The target is an Actinomycetes protein of the polyketide cyclase / dehydrase and lipid transport family.

Target sequence: MEHRTSVLTTAGPTELWRALTDPTEWPRWTASMTRVEALDGPVAPGNRFRIVQPGLRPMVWTVTGYVDGSSYEWTASLPGVTSVAWHAVGSAPDGRFRIELGIRQSGPLAPLVGLLVGRRTRRYVDAEAEGLVRYAEHAG

Starting binder: DEIDEFVKGFSEEERKALKKAIEKLRNGEDPDLDEVFKLAEKKKDEKFYRVAVSLLIVKKLFFPDLKN

Predicted structure:
């Protein structure tokens, strides 16, 4: 399963990047996350976050890719399924900016996982992107 | 239908049981996996049994607090 969404915004890239790299604040405006705990510190290579979502087992995500001011990805692994989620800031053709959120799941159980929770996962990613943009626009 | 595609390699009885279990899990309801495993034993269908085991694993990993 793979899903991505991109949302246009009037917020600047500094505000967008701050919003993307402040995941412990995300539960304040997104229903998809009950709690986000920073286990090792800020969003940086190798640092971990424990994310609690309604009705799902808590999962630990490790930052496995990071380009300062631009993008990062984090990875969570369970038996038979690996999930990689990415977060990026970009420009738009009309002089505005955008964020992109995406998720990719792989492994022998990934087809069944996608069948069972894929619709909910896509909805959550879309809502998180919309919420992050609104948060960045309000804070800036 | 992505459920129909997932189960298309099974007999009608097997497809019905899998579709029911998958639909229940999607709705946050506890499926009757005992019924699925009993059908697997009756049919002696190893491929179907492996799908039943995968459903149990995914239920335990992703739906730990199912309502019953």
């Amino acid at each position: 399963m793979e899903h991505r969404t991109s949302v246009l915004t009037t917020a600047g890239p500094t505000e967008l990047w701050r919003a993307l790299t402040d995941p412990t604040e995300w539960p304040r405006w997104t229903a998809s996350m009950t709690r986000v705990e920073a286990l090792d510190g800020p969003v940086a290579p190798g640092n971990r976050f424990r994310i609690v979502q309604p009705g799902l087992r808590p999962m630990v995500w490790t930052v496995t890719g990071y380009v300062d001011g631009s993008s990062y990805e984090w990875t969570a692994s369970l038996p038979g399924v690996t999930s990689v989620a990415w977060h990026a800031v970009g420009s738009a053709p009309d002089g505005r900016f955008r964020i992109e959120l995406g998720i990719r799941q792989s492994g022998p159980l990934a087809p069944l996982v996608g069948l069972l929770v894929g619709r909910r996962t896509r909805r959550y990613v879309d809502a998180e992107a919309e919420g992050l943009v609104r948060y960045a626009e309000h804070a800036g | 239908d992505e459920i129909d595609e997932f189960v298309k390699g099974f007999s009608e009885e097997e497809r019905k049981a899998l579709k029911k279990a998958i639909e229940k899990l999607r709705n946050g309801e506890d499926p009757d996996l005992d019924e699925v495993f009993k059908l697997a034993e009756k049919k002696k269908d190893e491929k179907f049994y492996r799908v039943a085991v995968s459903l149990l694993i995914v239920k335990k990993l992703f739906f730990p607090d199912l309502k019953n």

All structures and effects on binding here are computed, not measured, and reflect how a structure prediction model judges the interface.

## Variant 1

What happens when the binder changes arginine 26 to leucine, leucine 55 to alanine and phenylalanine 62 to alanine? On the target, Arg26 touches Leu116 and hydrogen-bonds to the Leu115 backbone, Leu55 meets Leu112, and Phe62 sits among Leu56, Leu78, Val81 and Val113.

Predicted binding is far weaker, so the starting design remains the incumbent. No reliable binding pose emerges. The alanines probably remove needed hydrophobic bulk, though no change is tested alone.

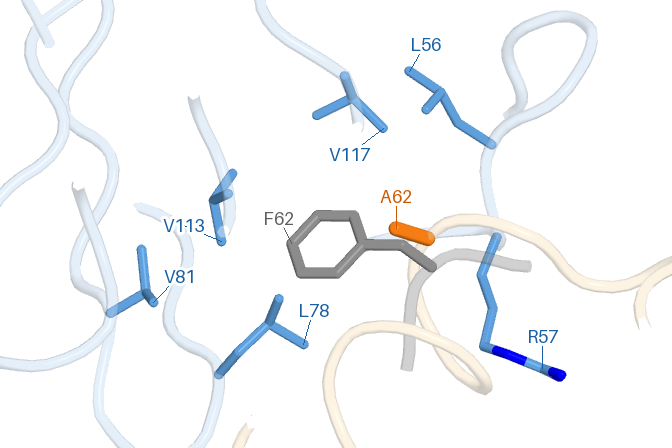
Phenylalanine 62 to alanine, with the old side chain gray, the new one orange, and target residues including Leu78, Val81 and Val113 blue. Only one of the repeated predictions is pictured each time, with dashes for its possible hydrogen bonds; the text goes by what most predictions agree on, which may be fewer bonds.

## Variant 2

How do isoleucine 22 to lysine and isoleucine 57 to methionine fare? Ile22, in helix 2, rests against target Leu115 and Leu116; Ile57, in helix 4, grazes target Leu109.

The variant ranks far lower and cannot be placed with confidence. A charged lysine likely suits the target's leucines poorly.

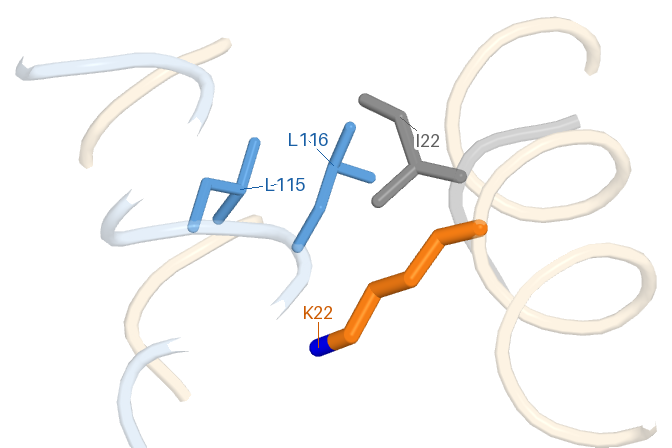
Isoleucine 22 to lysine, beside target Leu115 and Leu116.

## Variant 3

What about phenylalanine 6 to tyrosine with isoleucine 22 to methionine? Phe6, in helix 1, covers target Leu112 and Leu115, while Ile22 meets target Leu115 and Leu116.

This pair ranks higher and becomes the incumbent. Tyr6 keeps both partners, Met22 keeps only Leu116, and binder Val58 loses target Val113 and Leu116. These contacts do not explain the gain.

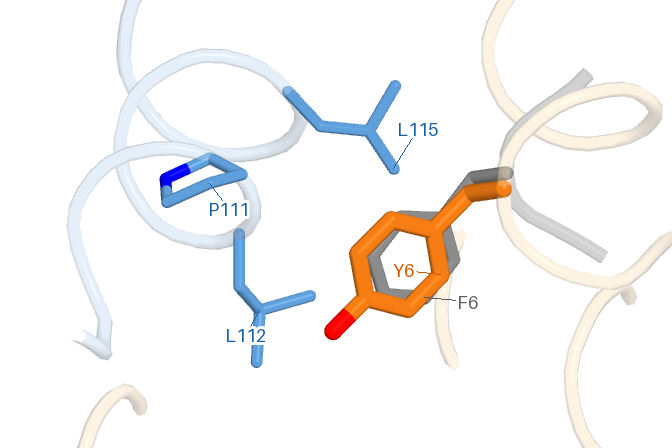
Phenylalanine 6 to tyrosine, near target Pro111, Leu112 and Leu115.

## Variant 4

What follows from lysine 60 to arginine, phenylalanine 62 to tryptophan and phenylalanine 63 to asparagine? Lys60's backbone bonds to target Arg57. Both phenylalanines touch target Val117, and Phe62 also contacts target Leu78, Val81, Val113 and Arg120.

The result is far inferior by the score. Arg60 has no stable partner, Trp62 loses Val81 and Arg120, and Asn63 only brushes the target. Small, polar asparagine probably cannot replace a ring's packing.

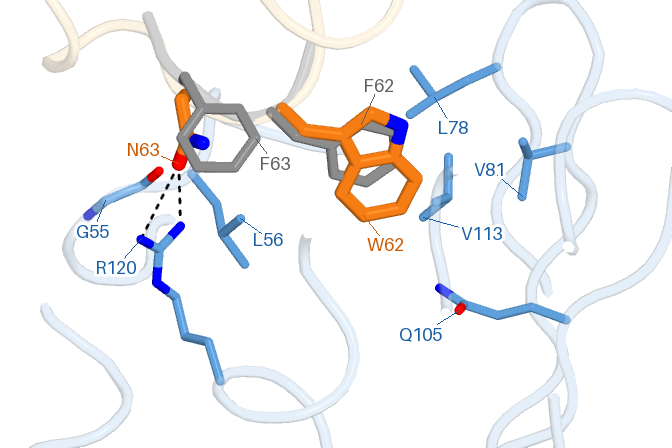
Phenylalanine 62 to tryptophan and phenylalanine 63 to asparagine, near target Leu78, Val113 and Arg120.

## Variant 5

Where do isoleucine 3 to glycine, leucine 55 to tyrosine and proline 64 to histidine lead? Ile3 touches target Leu115, Leu55 target Leu112, and Pro64 the target loop from Gly55 to Arg57.

They rank far lower, with no dependable pose. Glycine may loosen helix 1, or tyrosine may crowd Leu112.

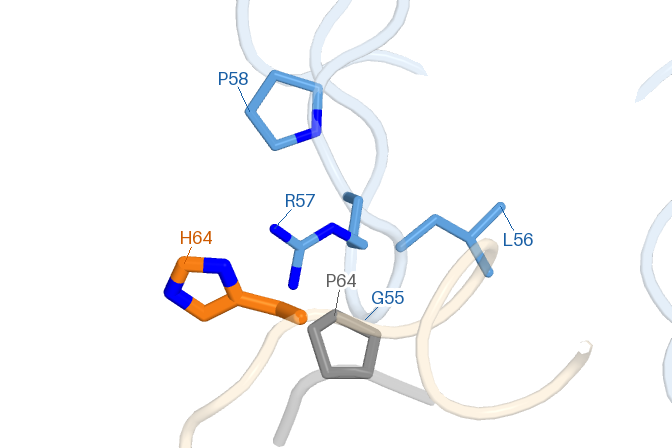
Proline 64 to histidine, beside target Gly55, Leu56 and Arg57.

## Variant 6

What comes of glutamate 2 to aspartate, isoleucine 57 to lysine and phenylalanine 63 to tyrosine? The old residues touch target Leu115, Leu109 and Val117, respectively.

Predicted binding is about the same, and the incumbent stays. All three contacts persist, suggesting that tyrosine's ring can stand in at 63. Asp2 adds a salt bridge to target Arg119, while binder Phe62 loses its backbone bond to target Arg120.

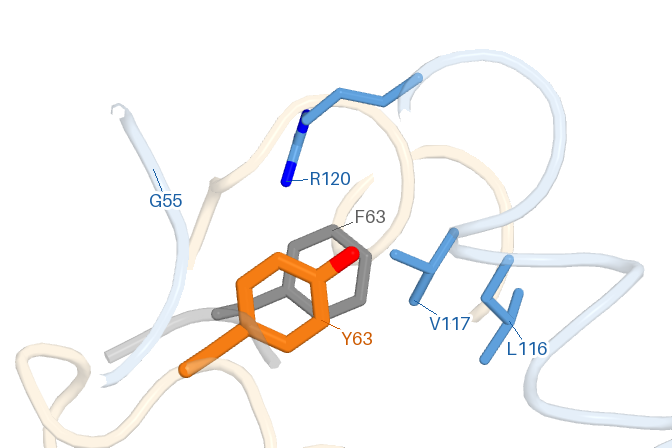
Phenylalanine 63 to tyrosine, near target Leu116 and Val117.

## Variant 7

How does the binder respond to serine 54 to valine, lysine 60 to methionine and phenylalanine 62 to arginine? Ser54 skims target Leu109 and Leu112, Lys60 bonds to target Arg57, and Phe62 fills the target's hydrophobic patch around Val81.

Predicted binding is much weaker, and the pose is uncertain. Placing arginine's charge in that patch is a likely cause.

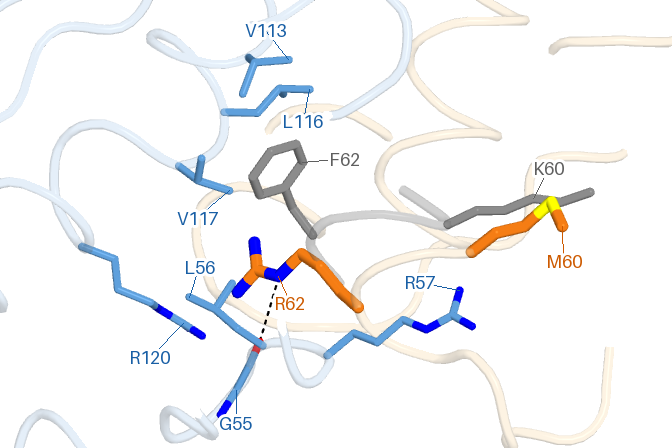
Phenylalanine 62 to arginine and lysine 60 to methionine, near target Arg57, Val113 and Val117.

## Variant 8

What do glutamate 2 to isoleucine, leucine 61 to valine and phenylalanine 62 to histidine do? Glu2 touches target Leu115, Leu61 touches target Pro79, and Phe62 occupies the same patch.

This variant ranks lower. Ile2 keeps Leu115 and Val61 adds target Leu78, but His62 loses target Leu78, Val81 and Arg120. Its smaller, more polar ring probably fills the patch less well.

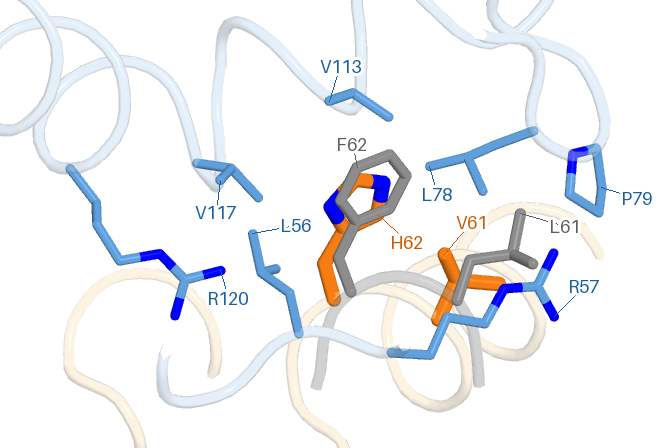
Phenylalanine 62 to histidine and leucine 61 to valine, near target Leu78, Pro79 and Val113.

## Variant 9

How about glutamate 12 to proline, arginine 26 to glutamine and proline 64 to histidine? Glu12 has no lasting target contact. Arg26 bonds to the target's Leu115 backbone close to its positive Arg119, and Pro64 lies along target Gly55 to Arg57.

The variant is far superior by the score and becomes the incumbent. Gln26 keeps the hydrogen bond and touches target Leu116, while Pro12 still lacks a partner. Binder His64 and Phe62 now form backbone-to-backbone bonds with target Gly55 and Arg57, respectively. Relieving charge repulsion may help, as may replacing proline, whose backbone cannot donate a hydrogen bond.

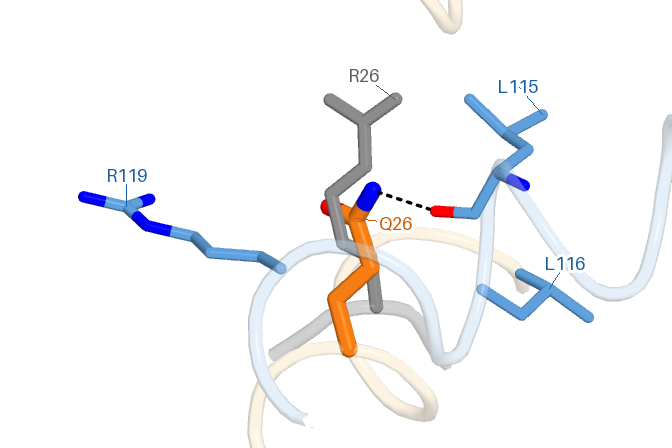
Arginine 26 to glutamine, beside target Leu115, Leu116 and Arg119.

## Variant 10

What results from glutamine 26 to methionine, lysine 60 to glutamate and phenylalanine 63 to tryptophan? Gln26 bonds to target Leu115, the other two bond through their backbones to target Arg57, and Phe63 covers target Leu116 and Val117.

The design ranks far lower, despite a salt bridge from Glu60 to Arg57. Met26 loses the hydrogen bond, and Trp63, perhaps too bulky, hardly engages the target.

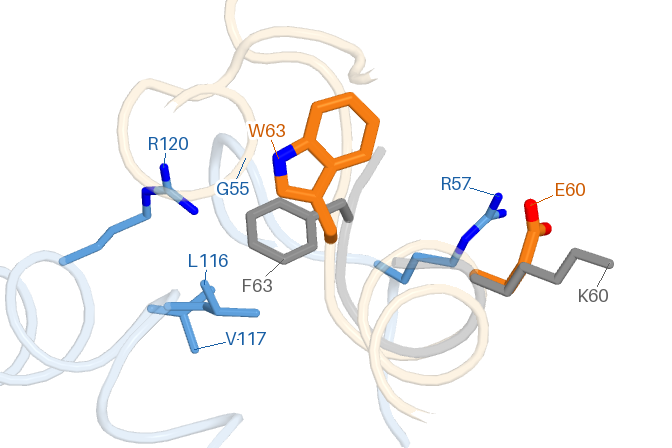
Phenylalanine 63 to tryptophan and lysine 60 to glutamate, near target Arg57, Leu116 and Val117.

## Variant 11

How do glutamate 2 to aspartate, methionine 22 to isoleucine and histidine 64 to alanine compare? Glu2 grazes target Leu115, Met22 touches target Leu116, and His64 contacts target Gly55 to Arg57.

They rank about level, leaving the incumbent in place. Ile22 adds Leu115. Ala64 loses target Leu56 but keeps the Gly55 bond, suggesting that the backbone matters more here than the ring.

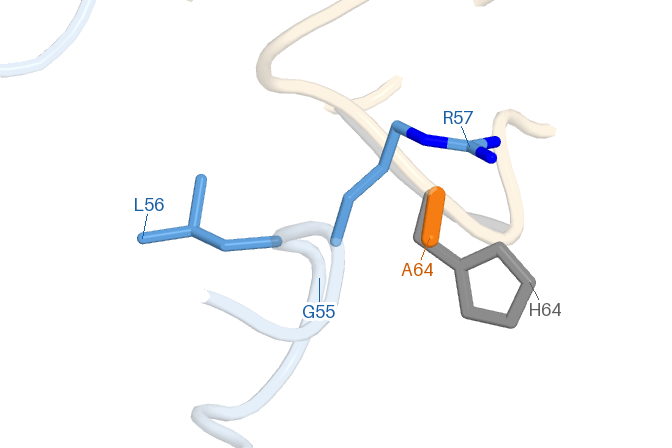
Histidine 64 to alanine, beside target Gly55, Leu56 and Arg57.

## Variant 12

What of methionine 22 to isoleucine with leucine 55 to isoleucine? The old residues rest on target Leu116 and Leu112, respectively.

Predicted binding is essentially unchanged, and neither change is kept. Both contacts survive and Ile22 adds target Leu115, so these similar hydrophobic side chains seem interchangeable here.

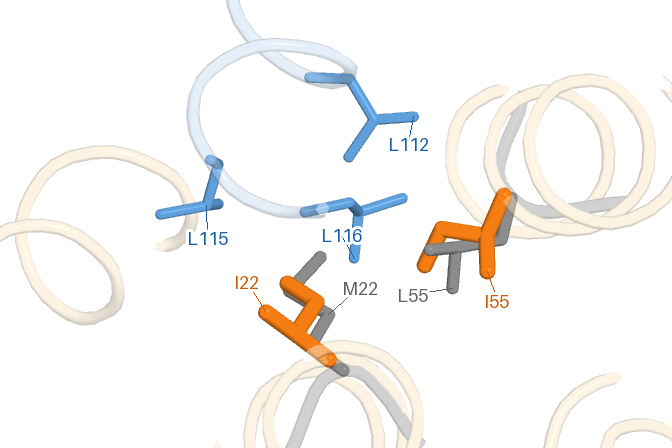
Methionine 22 to isoleucine and leucine 55 to isoleucine, near target Leu112, Leu115 and Leu116.

## Variant 13

What happens with leucine 55 to isoleucine, isoleucine 57 to leucine and leucine 61 to methionine? Leu55 meets target Leu112, Ile57 just reaches target Leu109, and Leu61 touches target Pro79.

Predicted binding is stronger, making this the incumbent. Ile55 keeps Leu112, Leu57 settles against Leu109, and Met61 spans target Leu78 and Pro79. Fuller hydrophobic packing at 57 and 61 is a plausible reason, though their shares are unknown.

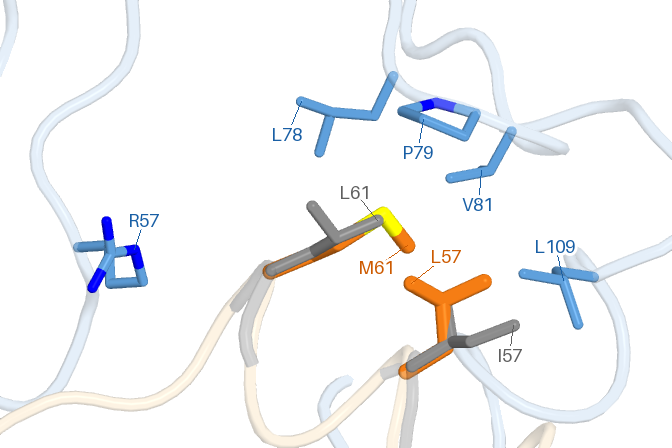
Leucine 61 to methionine and isoleucine 57 to leucine, near target Leu78, Pro79 and Leu109.

## Variant 14

Where do glutamine 26 to arginine, methionine 61 to leucine and histidine 64 to proline leave the design? Gln26 bonds to target Leu115, Met61 covers target Leu78 and Pro79, and His64 bonds to target Gly55.

It ranks far lower. Arg26 keeps its bond, but Leu61 loses Leu78, and the backbone-to-backbone bonds to target Gly55 and Arg57 disappear. This supports a role for that pairing without isolating it.

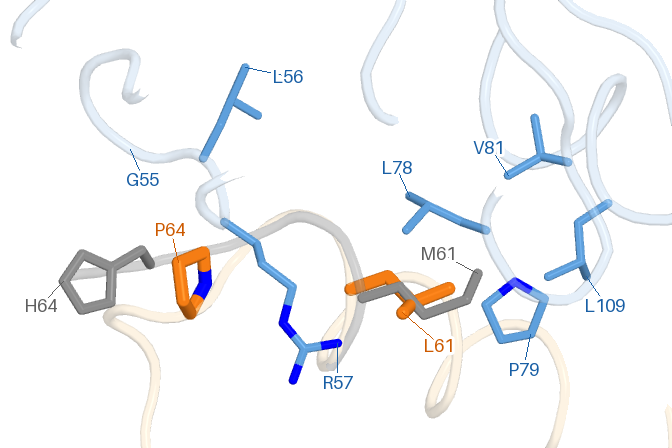
Methionine 61 to leucine and histidine 64 to proline, near target Gly55, Arg57 and Leu78.

## Variant 15

What is the effect of tyrosine 6 to glycine and histidine 64 to tyrosine? Tyr6 lies on target Leu112 and Leu115, and His64 follows target Gly55 to Arg57.

By the score, this is far inferior. Gly6 loses both leucines and Tyr64 retains only Arg57. Either the lost packing or the lost Gly55 bond could be responsible.

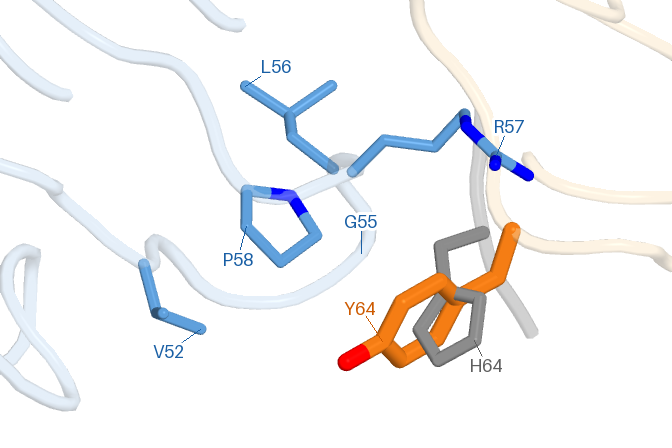
Histidine 64 to tyrosine, beside target Gly55, Leu56 and Arg57.

## Variant 16

How do asparagine 27 to aspartate, serine 54 to isoleucine and phenylalanine 62 to tryptophan fare? Asn27 brushes target Arg119, and Ser54 target Leu109 and Leu112. Phe62 nestles among target Met59, Leu78, Val81, Val113 and Val117.

Predicted binding is weaker. Asp27 forms a salt bridge with Arg119, Ile54 rests on Leu112, and Trp62 keeps the old contacts. However, binder Ile55 and Val58 lose Leu112, and binder Met61 loses Leu78, so the larger side chains may displace their neighbors.

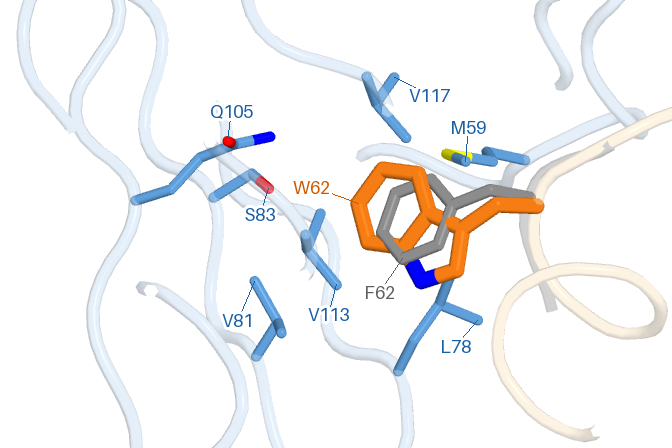
Phenylalanine 62 to tryptophan, among target Met59, Leu78, Val81, Val113 and Val117.

## What the predictions favor

Variant 13 is the best overall. It also carries the changes from variants 3 and 9, and ranks far higher than the start.

Final binder: DEIDEYVKGFSPEERKALKKAMEKLQNGEDPDLDEVFKLAEKKKDEKFYRVAVSILLVKKMFFHDLKN

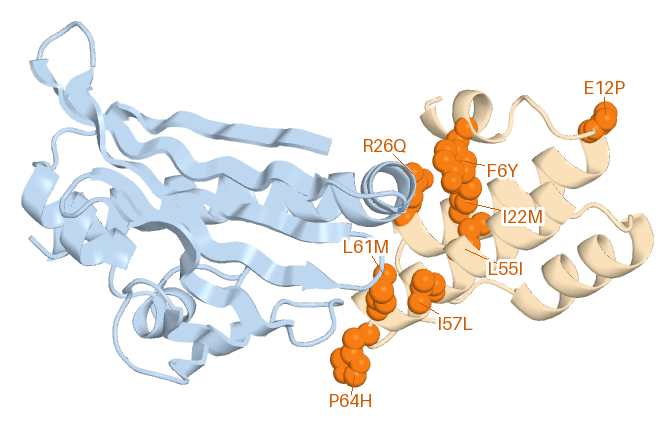
The final complex, with the target pale blue, the binder pale orange, and side chains that differ from the start as orange spheres.

The predictions favor hydrophobic cover for the target helix from Leu109 to Val117. The binder supplies it with an aromatic ring at 6, nonpolar chains at 22, 25, 55, 57 and 58, and phenylalanine or tyrosine at 63. Phenylalanine is preferred at 62, where every replacement appears in a lower-ranking variant, with methionine at 61 reaching target Leu78 and Pro79.

Among polar contacts, they favor neutral glutamine at 26 bonding to the target's Leu115 backbone, and backbone pairing with target Gly55 and Arg57, which histidine or alanine at 64 allows. Added salt bridges bring no evident gain.

Because changes come in groups, the things to avoid are inferences: positive charge at binder positions 22, 26 or 62, tryptophan at 62 or 63, asparagine at 63, proline or tyrosine at 64, and glycine where helix 1 meets the target.